# Redesigning a nanobody against a YdhG-like domain-containing protein

The target, a YdhG-like domain-containing protein: MSNDWRATRVDEVRSLIVRAEPDITEEVKWRKPSNPDGVPTFSLDGLVLTLETYKDKIKVTFAKGASLPDPAKVFNASLDAGTRRAIDLKESDVLDPEAFVALVQAAVAVNRE

The starting nanobody, numbered sequentially along its chain: QVQLQESGGGLVQAGSSLRLACAATGSDSSIILMGWYRQAPGKQRGMVAIILSSGTKFYADSVKGRFTISRDNAKNTVYLQMNSLKPEDTATYYCHAVTIRRGGTKLTGSQYWGQGTQVTVSS

This is the structural model for those sequences.
């Protein structure tokens, strides 16, 4: 609805997620008075990733990101976490669509192991 | 539901140009991505170019600088201008669309593919 770059970026990421795994399910979770919009959460045979909107960035968090090959170094946040990895996208950041699609596909494959 | 109709393929000589078109029709169309993928015999289908609802465009490295994707929002049609065609561009080209629908608190994504149009580039 708004021309907010964050809303546009979330829609772009959502497009790539569905391109990677058309059977993936999105559900908005954790709605509360302080965040009435909640958190888009994507699942296929388990949690895959979440999309969080911050004042100056979008954060894409892969629940099992530490288990995924990332040769293009798409992950740039939560790099020391035990299981999760994240991608912080600021307004000027460019997301590699083929590398991101590969990460989503690998995450679903891990869920199916 | 979205239906995709490709046109504009054919047989051309190397160095020639072609323009592909893909018209999207349907009664409930929340299209957030359209694009072109291609598949040569014995190869996997790969991205050629995509355009997002924001207008952001992505290209495969092999076509960057030669191919241009564009969209006519009034006609809900995406175009692929293919210049300086090479024999390695020979493939079936497929139109692709991604939609999102909201049902209560849940969003559902869907993707659609056209039937394909053949592009053959002879040396």
């Amino acid at each position: 609805m708004s021309n907010d770059w964050r809303a546009t970026r979330v829609d772009e990421v959502r497009s790539l997620i569905v391109r990677a795994e058309p059977d993936i399910t999105e559900e908005v979770k954790w709605r509360k008075p302080s965040n009435p919009d909640g958190v888009p959460t994507f699942s296929l045979d388990g949690l895959v990733l979440t999309l969080e909107t911050y004042k100056d960035k979008i954060k894409v968090t892969f629940a099992k990101g530490a288990s995924l090959p990332d040769p293009a170094k798409v992950f740039n946040a939560s790099l020391d976490a035990g299981t999760r990895r994240a991608i912080d996208l600021k307004e000027s950041d460019v997301l590699d669509p083929e590398a991101f699609v590969a990460l989503v596909q690998a995450a679903v494959a891990v869920n199916r192991e | 539901q979205v239906q995709l109709q490709e046109s504009g393929g054919g047989l051309v000589q190397a160095g020639s140009s072609l323009r592909l078109a893909c018209a999207a029709t349907g009664s409930d169309s929340s299209i957030i991505l359209m694009g072109w993928y291609r598949q040569a015999p014995g190869k996997q289908r790969g991205m050629v170019a995509i355009i997002l609802s924001s207008g952001t465009k992505f290209y495969a490295d092999s076509v960057k600088g030669r191919f241009t994707i564009s969209r006519d929002n009034a006609k809900n049609t995406v175009y692929l201008q293919m210049n300086s065609l090479k024999p390695e561009d020979t493939a079936t080209y497929y139109c692709h669309a991604v939609t999102i629908r909201r049902g209560g608190t849940k969003l559902t994504g869907s993707q659609y593919w056209g039937q394909g149009t053949q592009v053959t580039v002879s040396s």

All structures and binding changes here were predicted by a computational model, and none was measured.

## Step 1: I32T and L107T

With I32T in CDR1 and L107T in CDR3, predicted binding came out much stronger than for the starting design. The binder's Ile32 had only packed against target Ser15, whereas Thr32 also hydrogen-bonded to it. Leu107 had rested on target Arg14 and Glu26. Thr107 gave up Arg14 but hydrogen-bonded to Glu26 and paired backbone to backbone with that strand residue. Nearby, binder Lys106 gained a salt bridge to target Glu27, and Ile100 reached target Val18.

Small hydroxyl-bearing side chains plausibly suited these polar partners, though the credit could not be divided between the replacements. This design became the template for further changes.

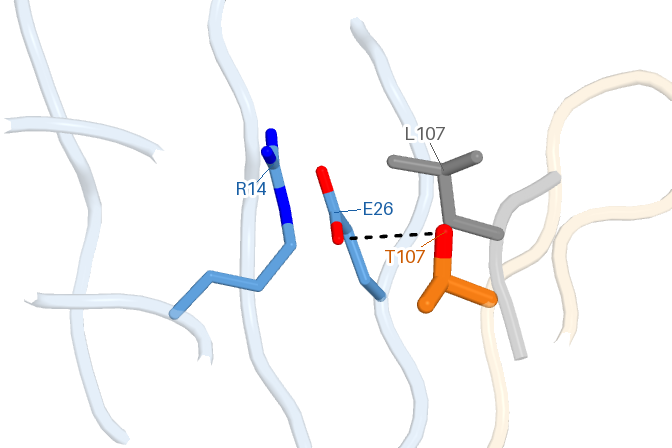
L107T beside target Arg14 and Glu26, with the old side chain in gray, the new one in orange and target residues in blue. Throughout, dashed lines are the polar contacts of just the one model drawn; the text goes by what most predictions agree on, which may be fewer bonds.

## Step 2: I100R

I100R, in CDR3, was expected to leave binding about as it was. Like the isoleucine, Arg100 packed against target Arg14 and Val18. It added a salt bridge to target Glu26, but also put its positive charge near that of Arg14. Attraction and repulsion may have roughly cancelled, and the template kept Ile100.

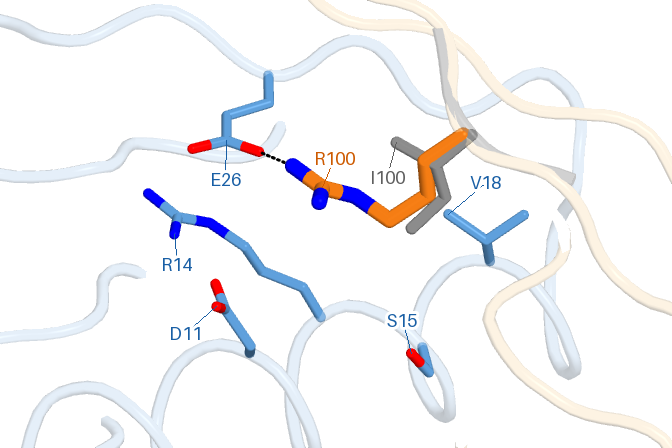
I100R among target Asp11, Arg14, Ser15, Val18 and Glu26.

## Step 3: G109N

When G109N was applied to CDR3, predicted binding went down sharply. Gly109 had only grazed target Val18 and Pro22. Asn109 packed on Val18, but the salt bridge from binder Lys106 to target Glu27 disappeared, as did the packing of binder Ser54 on target Glu12. Adding a side chain may have shifted how this design sat on the target. Glycine stayed.

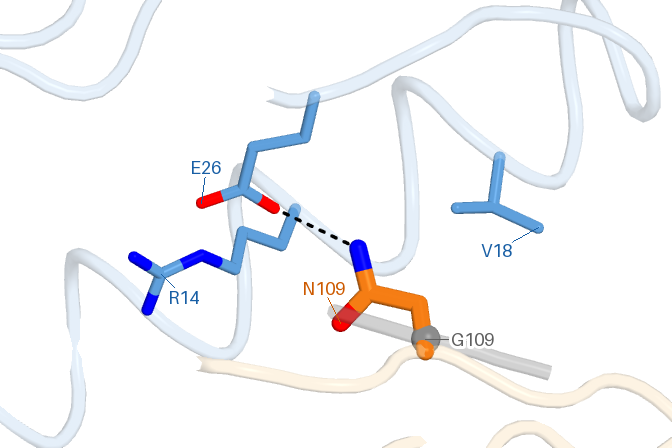
G109N near target Arg14, Val18 and Glu26, with the old binder laid onto the new pose.

## Step 4: V98Y

With V98Y, modelled binding came out far weaker than for the template. Val98, in CDR3, had sat against Val18 and Arg19 on a target helix. The tyrosine variant could not be placed on the target with confidence, so its contacts were unknown. A large ring may simply not have fitted where the compact valine did, and the replacement was dropped.

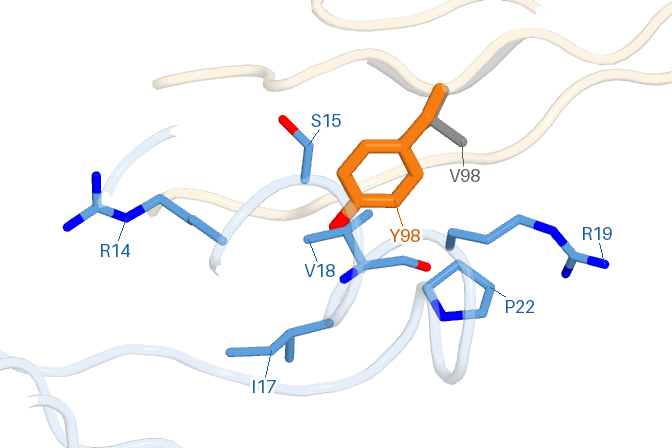
V98Y near target Arg14, Ser15, Ile17, Val18, Arg19 and Pro22, with the variant laid onto the earlier design's pose.

## Step 5: L52K

With L52K in CDR2, the binder's predicted hold on the target loosened greatly. Leu52 had packed against target Glu12, so a lysine might have seemed a natural charge partner, yet no reliable complex emerged. One possible reading is that this spot needed packing surface more than a flexible, charged side chain that is costly to bury. The template was unchanged.

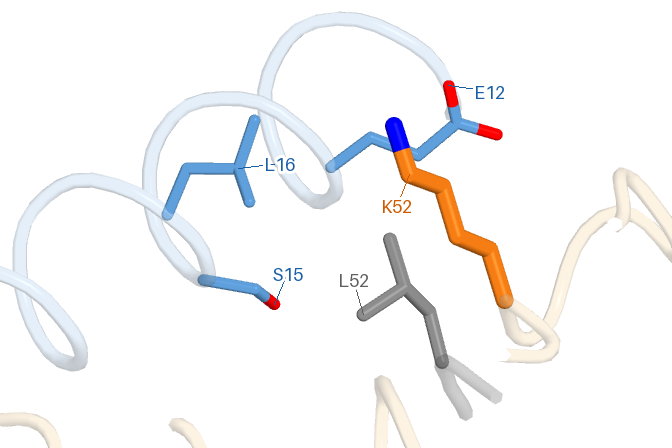
L52K beside target Glu12, Ser15 and Leu16.

## Step 6: L33D and S110I

Introducing L33D in CDR1 and S110I in CDR3 lowered predicted affinity by a large margin. In the template, Leu33 lightly touched target Ser15, Leu16 and Arg19, and Ser110 brushed target Val18 and Pro22. The variant's binding arrangement was too uncertain to interpret. Burying an aspartate against the helix could have been costly, but neither replacement was tested alone, and both were discarded.

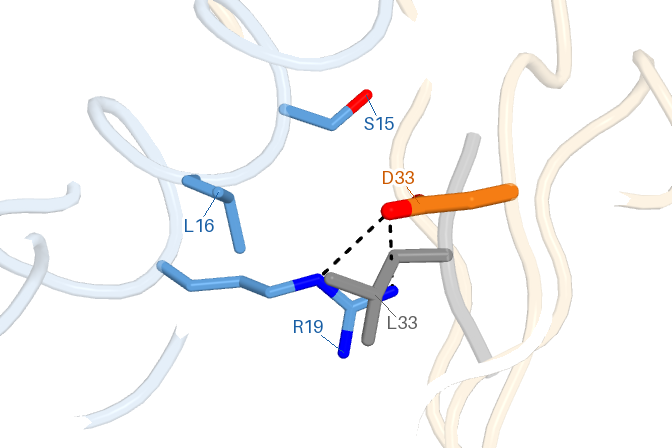
L33D near target Ser15, Leu16 and Arg19.

## Step 7: V98I and T107I

For the CDR3 pair V98I and T107I, predicted binding suffered. Ile98 kept valine's contacts with target Val18 and Arg19 and added Ser15. Ile107 packed on target Arg14 and Glu26, but lost threonine's hydrogen bonding to Glu26, including the backbone pairing.

Elsewhere, binder Arg102 gained a salt bridge to target Asp11, while Thr56 lost its hydrogen bond to target Glu12 and Ile100 left target Val18. The lost polar bonds were a plausible cause, though the extra bulk at position 98 could also have mattered. Neither replacement was kept.

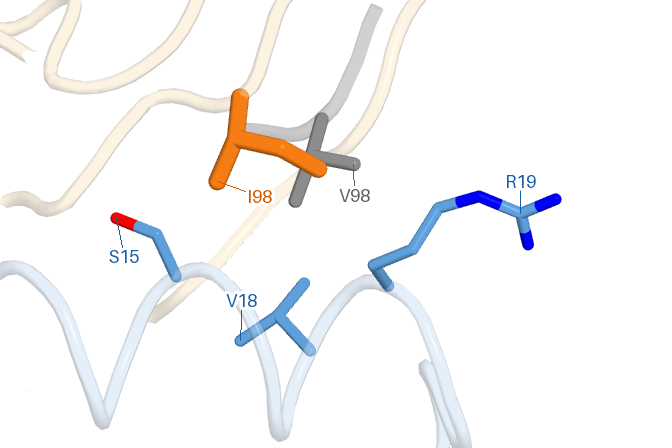
V98I against target Ser15, Val18 and Arg19.

## Step 8: S110N

S110N was expected to make little difference to binding. Asparagine, like serine, made only glancing contact with target Val18 and Pro22, which suggested that this CDR3 position lay at the rim of the interface. Binder Ile50 picked up target Pro97 without evident benefit, and Ser110 remained.

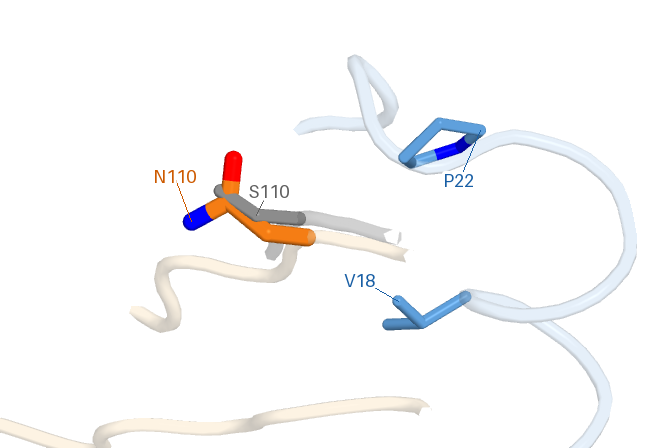
S110N near target Val18 and Pro22.

## Step 9: G109F

Once G109F was applied, computed binding fell steeply. The ring packed on target Arg14 and Val18, where glycine had offered almost nothing, but binder Val98 lost its own contact with Val18. CDR2 contacts also rearranged: Ser54 gained a backbone hydrogen bond to target Glu12, while Thr56 lost its bond to that residue. The phenylalanine may have won its contacts by displacing better ones, and the template retained glycine.

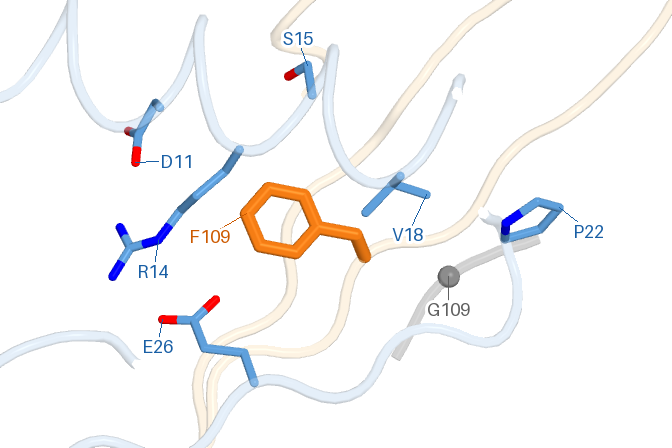
G109F among target Asp11, Arg14, Ser15, Val18, Pro22 and Glu26.

## Step 10: S110L

With S110L, predicted binding came out about equal to the template's. Leu110 only skimmed target Val18 and no longer reached Pro22. The contacts with target Glu12 shuffled much as in step 9, so that shuffle alone probably did not explain the earlier drop. Position 110 seemed indifferent to both asparagine and leucine, and serine was kept.

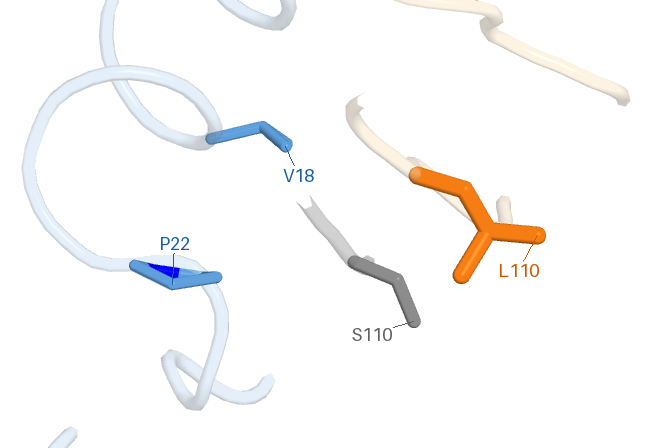
S110L near target Val18 and Pro22.

## Step 11: S54N

With S54N in CDR2, the modelled hold on the target loosened considerably. Ser54 had both hydrogen-bonded to target Glu12 and packed against it. Asn54 kept a hydrogen bond but lost the packing. A short hydroxyl side chain may have allowed a closer fit, although this small contact change did not fully explain so large a loss. The replacement was not carried forward.

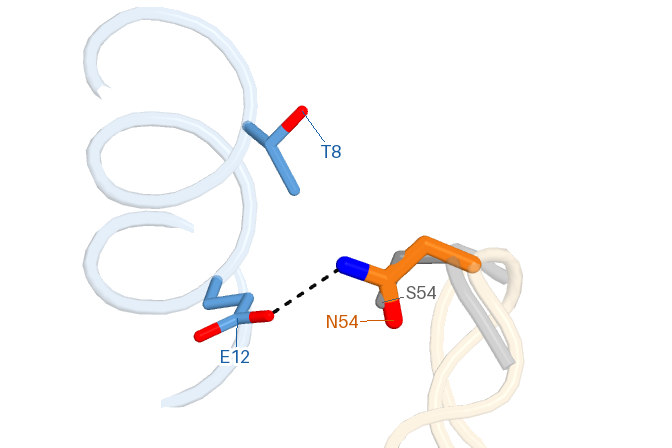
S54N beside target Thr8 and Glu12.

## Step 12: F58H

Introducing F58H into CDR2 raised predicted affinity. Histidine packed on target Pro97, as phenylalanine had, and binder Ile50 joined it there. A smaller, more polar ring may have suited this patch while still offering proline a flat face. The contacts left the gain largely unexplained, since the Ile50 contact had also appeared in variants that were no better. The His58 design became the template.

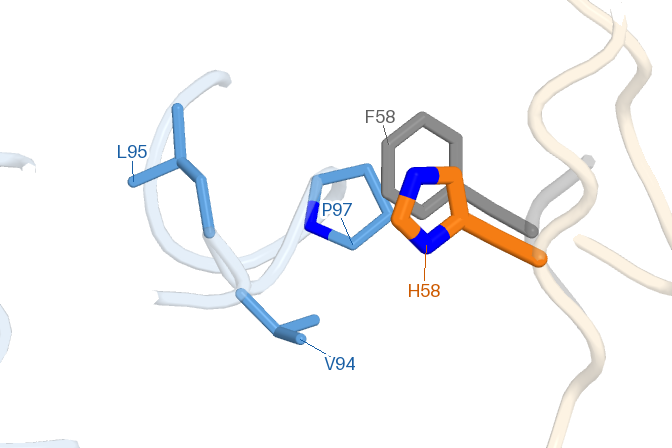
F58H near target Val94, Leu95 and Pro97.

## Step 13: L52F

In the case of L52F, predicted binding improved. Leucine had packed only on target Glu12, whereas Phe52 spread across Glu12, Ser15 and Leu16. Binder Thr56 also gained packing on Glu12. A broad ring probably covered this face of the helix better, reaching the hydrophobic Leu16. Phe52 joined the template.

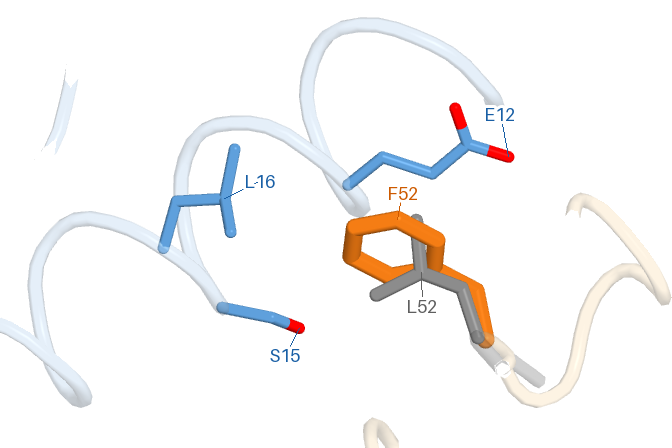
L52F against target Glu12, Ser15 and Leu16.

## Step 14: F52S

F52S was expected to weaken binding. Serine only just reached target Glu12, and the ring's packing on Ser15 and Leu16 was gone. That fitted the idea that position 52 needed to cover the helix surface, and phenylalanine stayed.

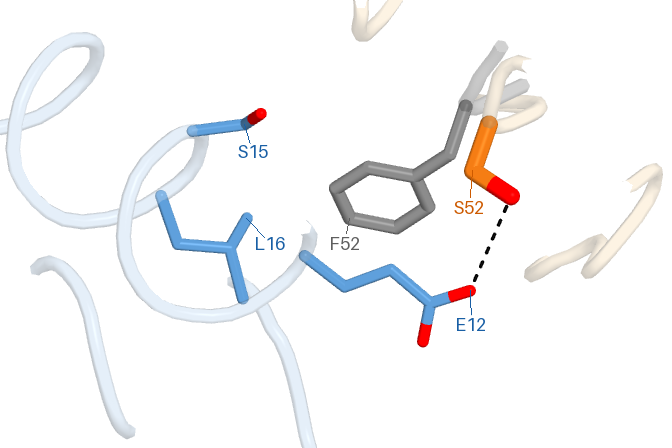
F52S beside target Glu12, Ser15 and Leu16.

## Step 15: F52N

When F52N was applied, predicted binding dropped a long way. Asn52 packed on target Glu12 and hydrogen-bonded to it, but left Ser15 and Leu16 uncovered, and binder Thr56 lost its packing on Glu12. The new bond apparently could not substitute for the ring, though the contacts did not clearly show why asparagine fared worse than serine. The template kept Phe52.

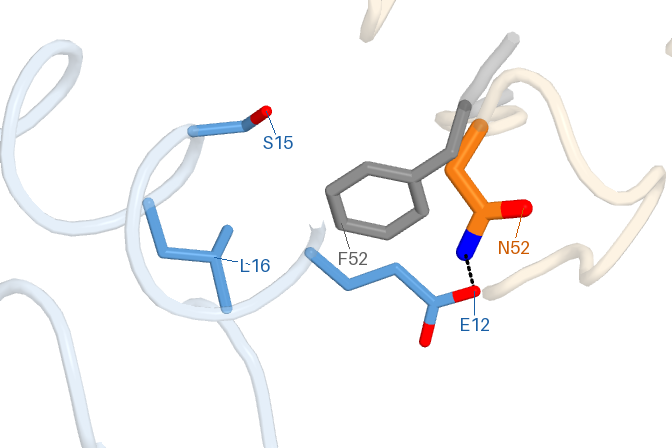
F52N beside target Glu12, Ser15 and Leu16.

## Step 16: G109N

With G109N, now on the template carrying Phe52 and His58, computed binding came out roughly level. Asn109 turned glycine's faint contacts with target Val18 and Pro22 into real packing and hydrogen-bonded to the backbone of target Ile24. Binder Lys106, however, lost its packing on target Glu27.

The same replacement had been very costly in step 3, so its effect appeared to depend on the rest of the binder. It brought no gain here either, and Gly109 remained.

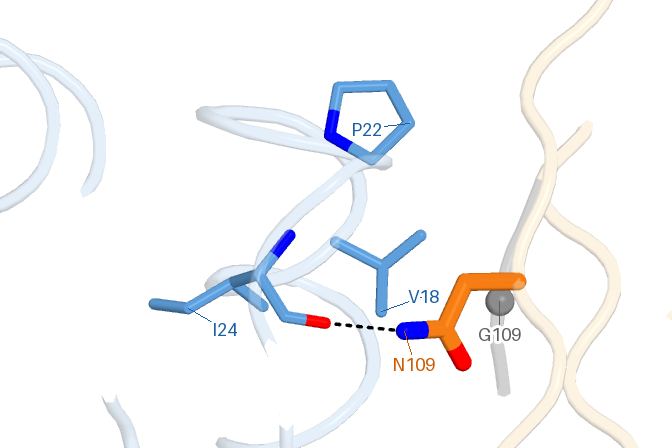
G109N near target Val18, Pro22 and Ile24.

## Step 17: F52H

With F52H, the binder's predicted hold was essentially unchanged. His52 retained packing on target Glu12 and Leu16, although it lost Ser15, and binder framework residue Trp113 lost contact with target Arg19. Since histidine held up where serine and asparagine had not, a flat ring reaching Leu16 seemed to matter more than strict hydrophobicity. Phe52 was retained.

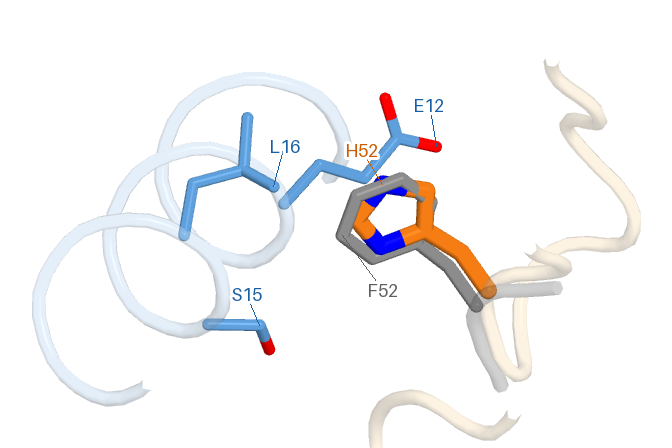
F52H against target Glu12, Ser15 and Leu16.

## What this target wants from a binder

The best design overall came from step 13 and carried I32T, L52F, F58H and L107T. It was predicted to bind far better than the starting nanobody, with a confidently modelled interface.

Its sequence: QVQLQESGGGLVQAGSSLRLACAATGSDSSITLMGWYRQAPGKQRGMVAIIFSSGTKHYADSVKGRFTISRDNAKNTVYLQMNSLKPEDTATYYCHAVTIRRGGTKTTGSQYWGQGTQVTVSS

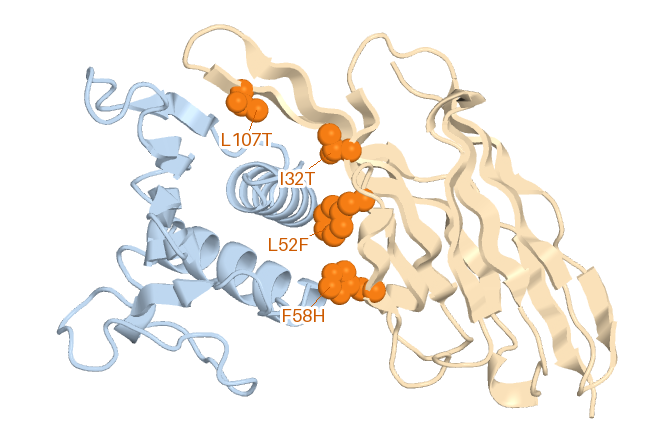
The whole final complex, with the target in pale blue, the binder in pale orange and side chains that differ from the start as orange spheres.

Along the target helix bearing Glu12 to Arg19, the predictions favored a ring at binder position 52, either phenylalanine or histidine, reaching Leu16. They favored the small Ser54 hydrogen-bonding to Glu12, with Thr56 alongside, and the compact Val98 on Val18 and Arg19, with Ile100 next to it. Framework residues Tyr37 and Trp113 also met Arg19, though they were never varied. Against target Pro97, histidine was preferred to phenylalanine at position 58.

Threonines at binder positions 32 and 107 were favored as a pair, hydrogen-bonding to target Ser15 and Glu26. CDR3 ran along the target strand, with Thr105 and Thr107 pairing backbone to backbone with Val28 and Glu26, an arrangement that looked worth preserving.

The predictions argued against lysine, serine or asparagine at position 52, asparagine at 54, tyrosine at 98 and phenylalanine at 109, where glycine was the safest choice. The pairs L33D with S110I and V98I with T107I also fared poorly. Arginine at 100 and asparagine or leucine at 110 offered no advantage. In general, the predictions favored side chains that fitted the local surface while preserving their neighbors' contacts, and an extra hydrogen bond or salt bridge alone was no guarantee of a gain.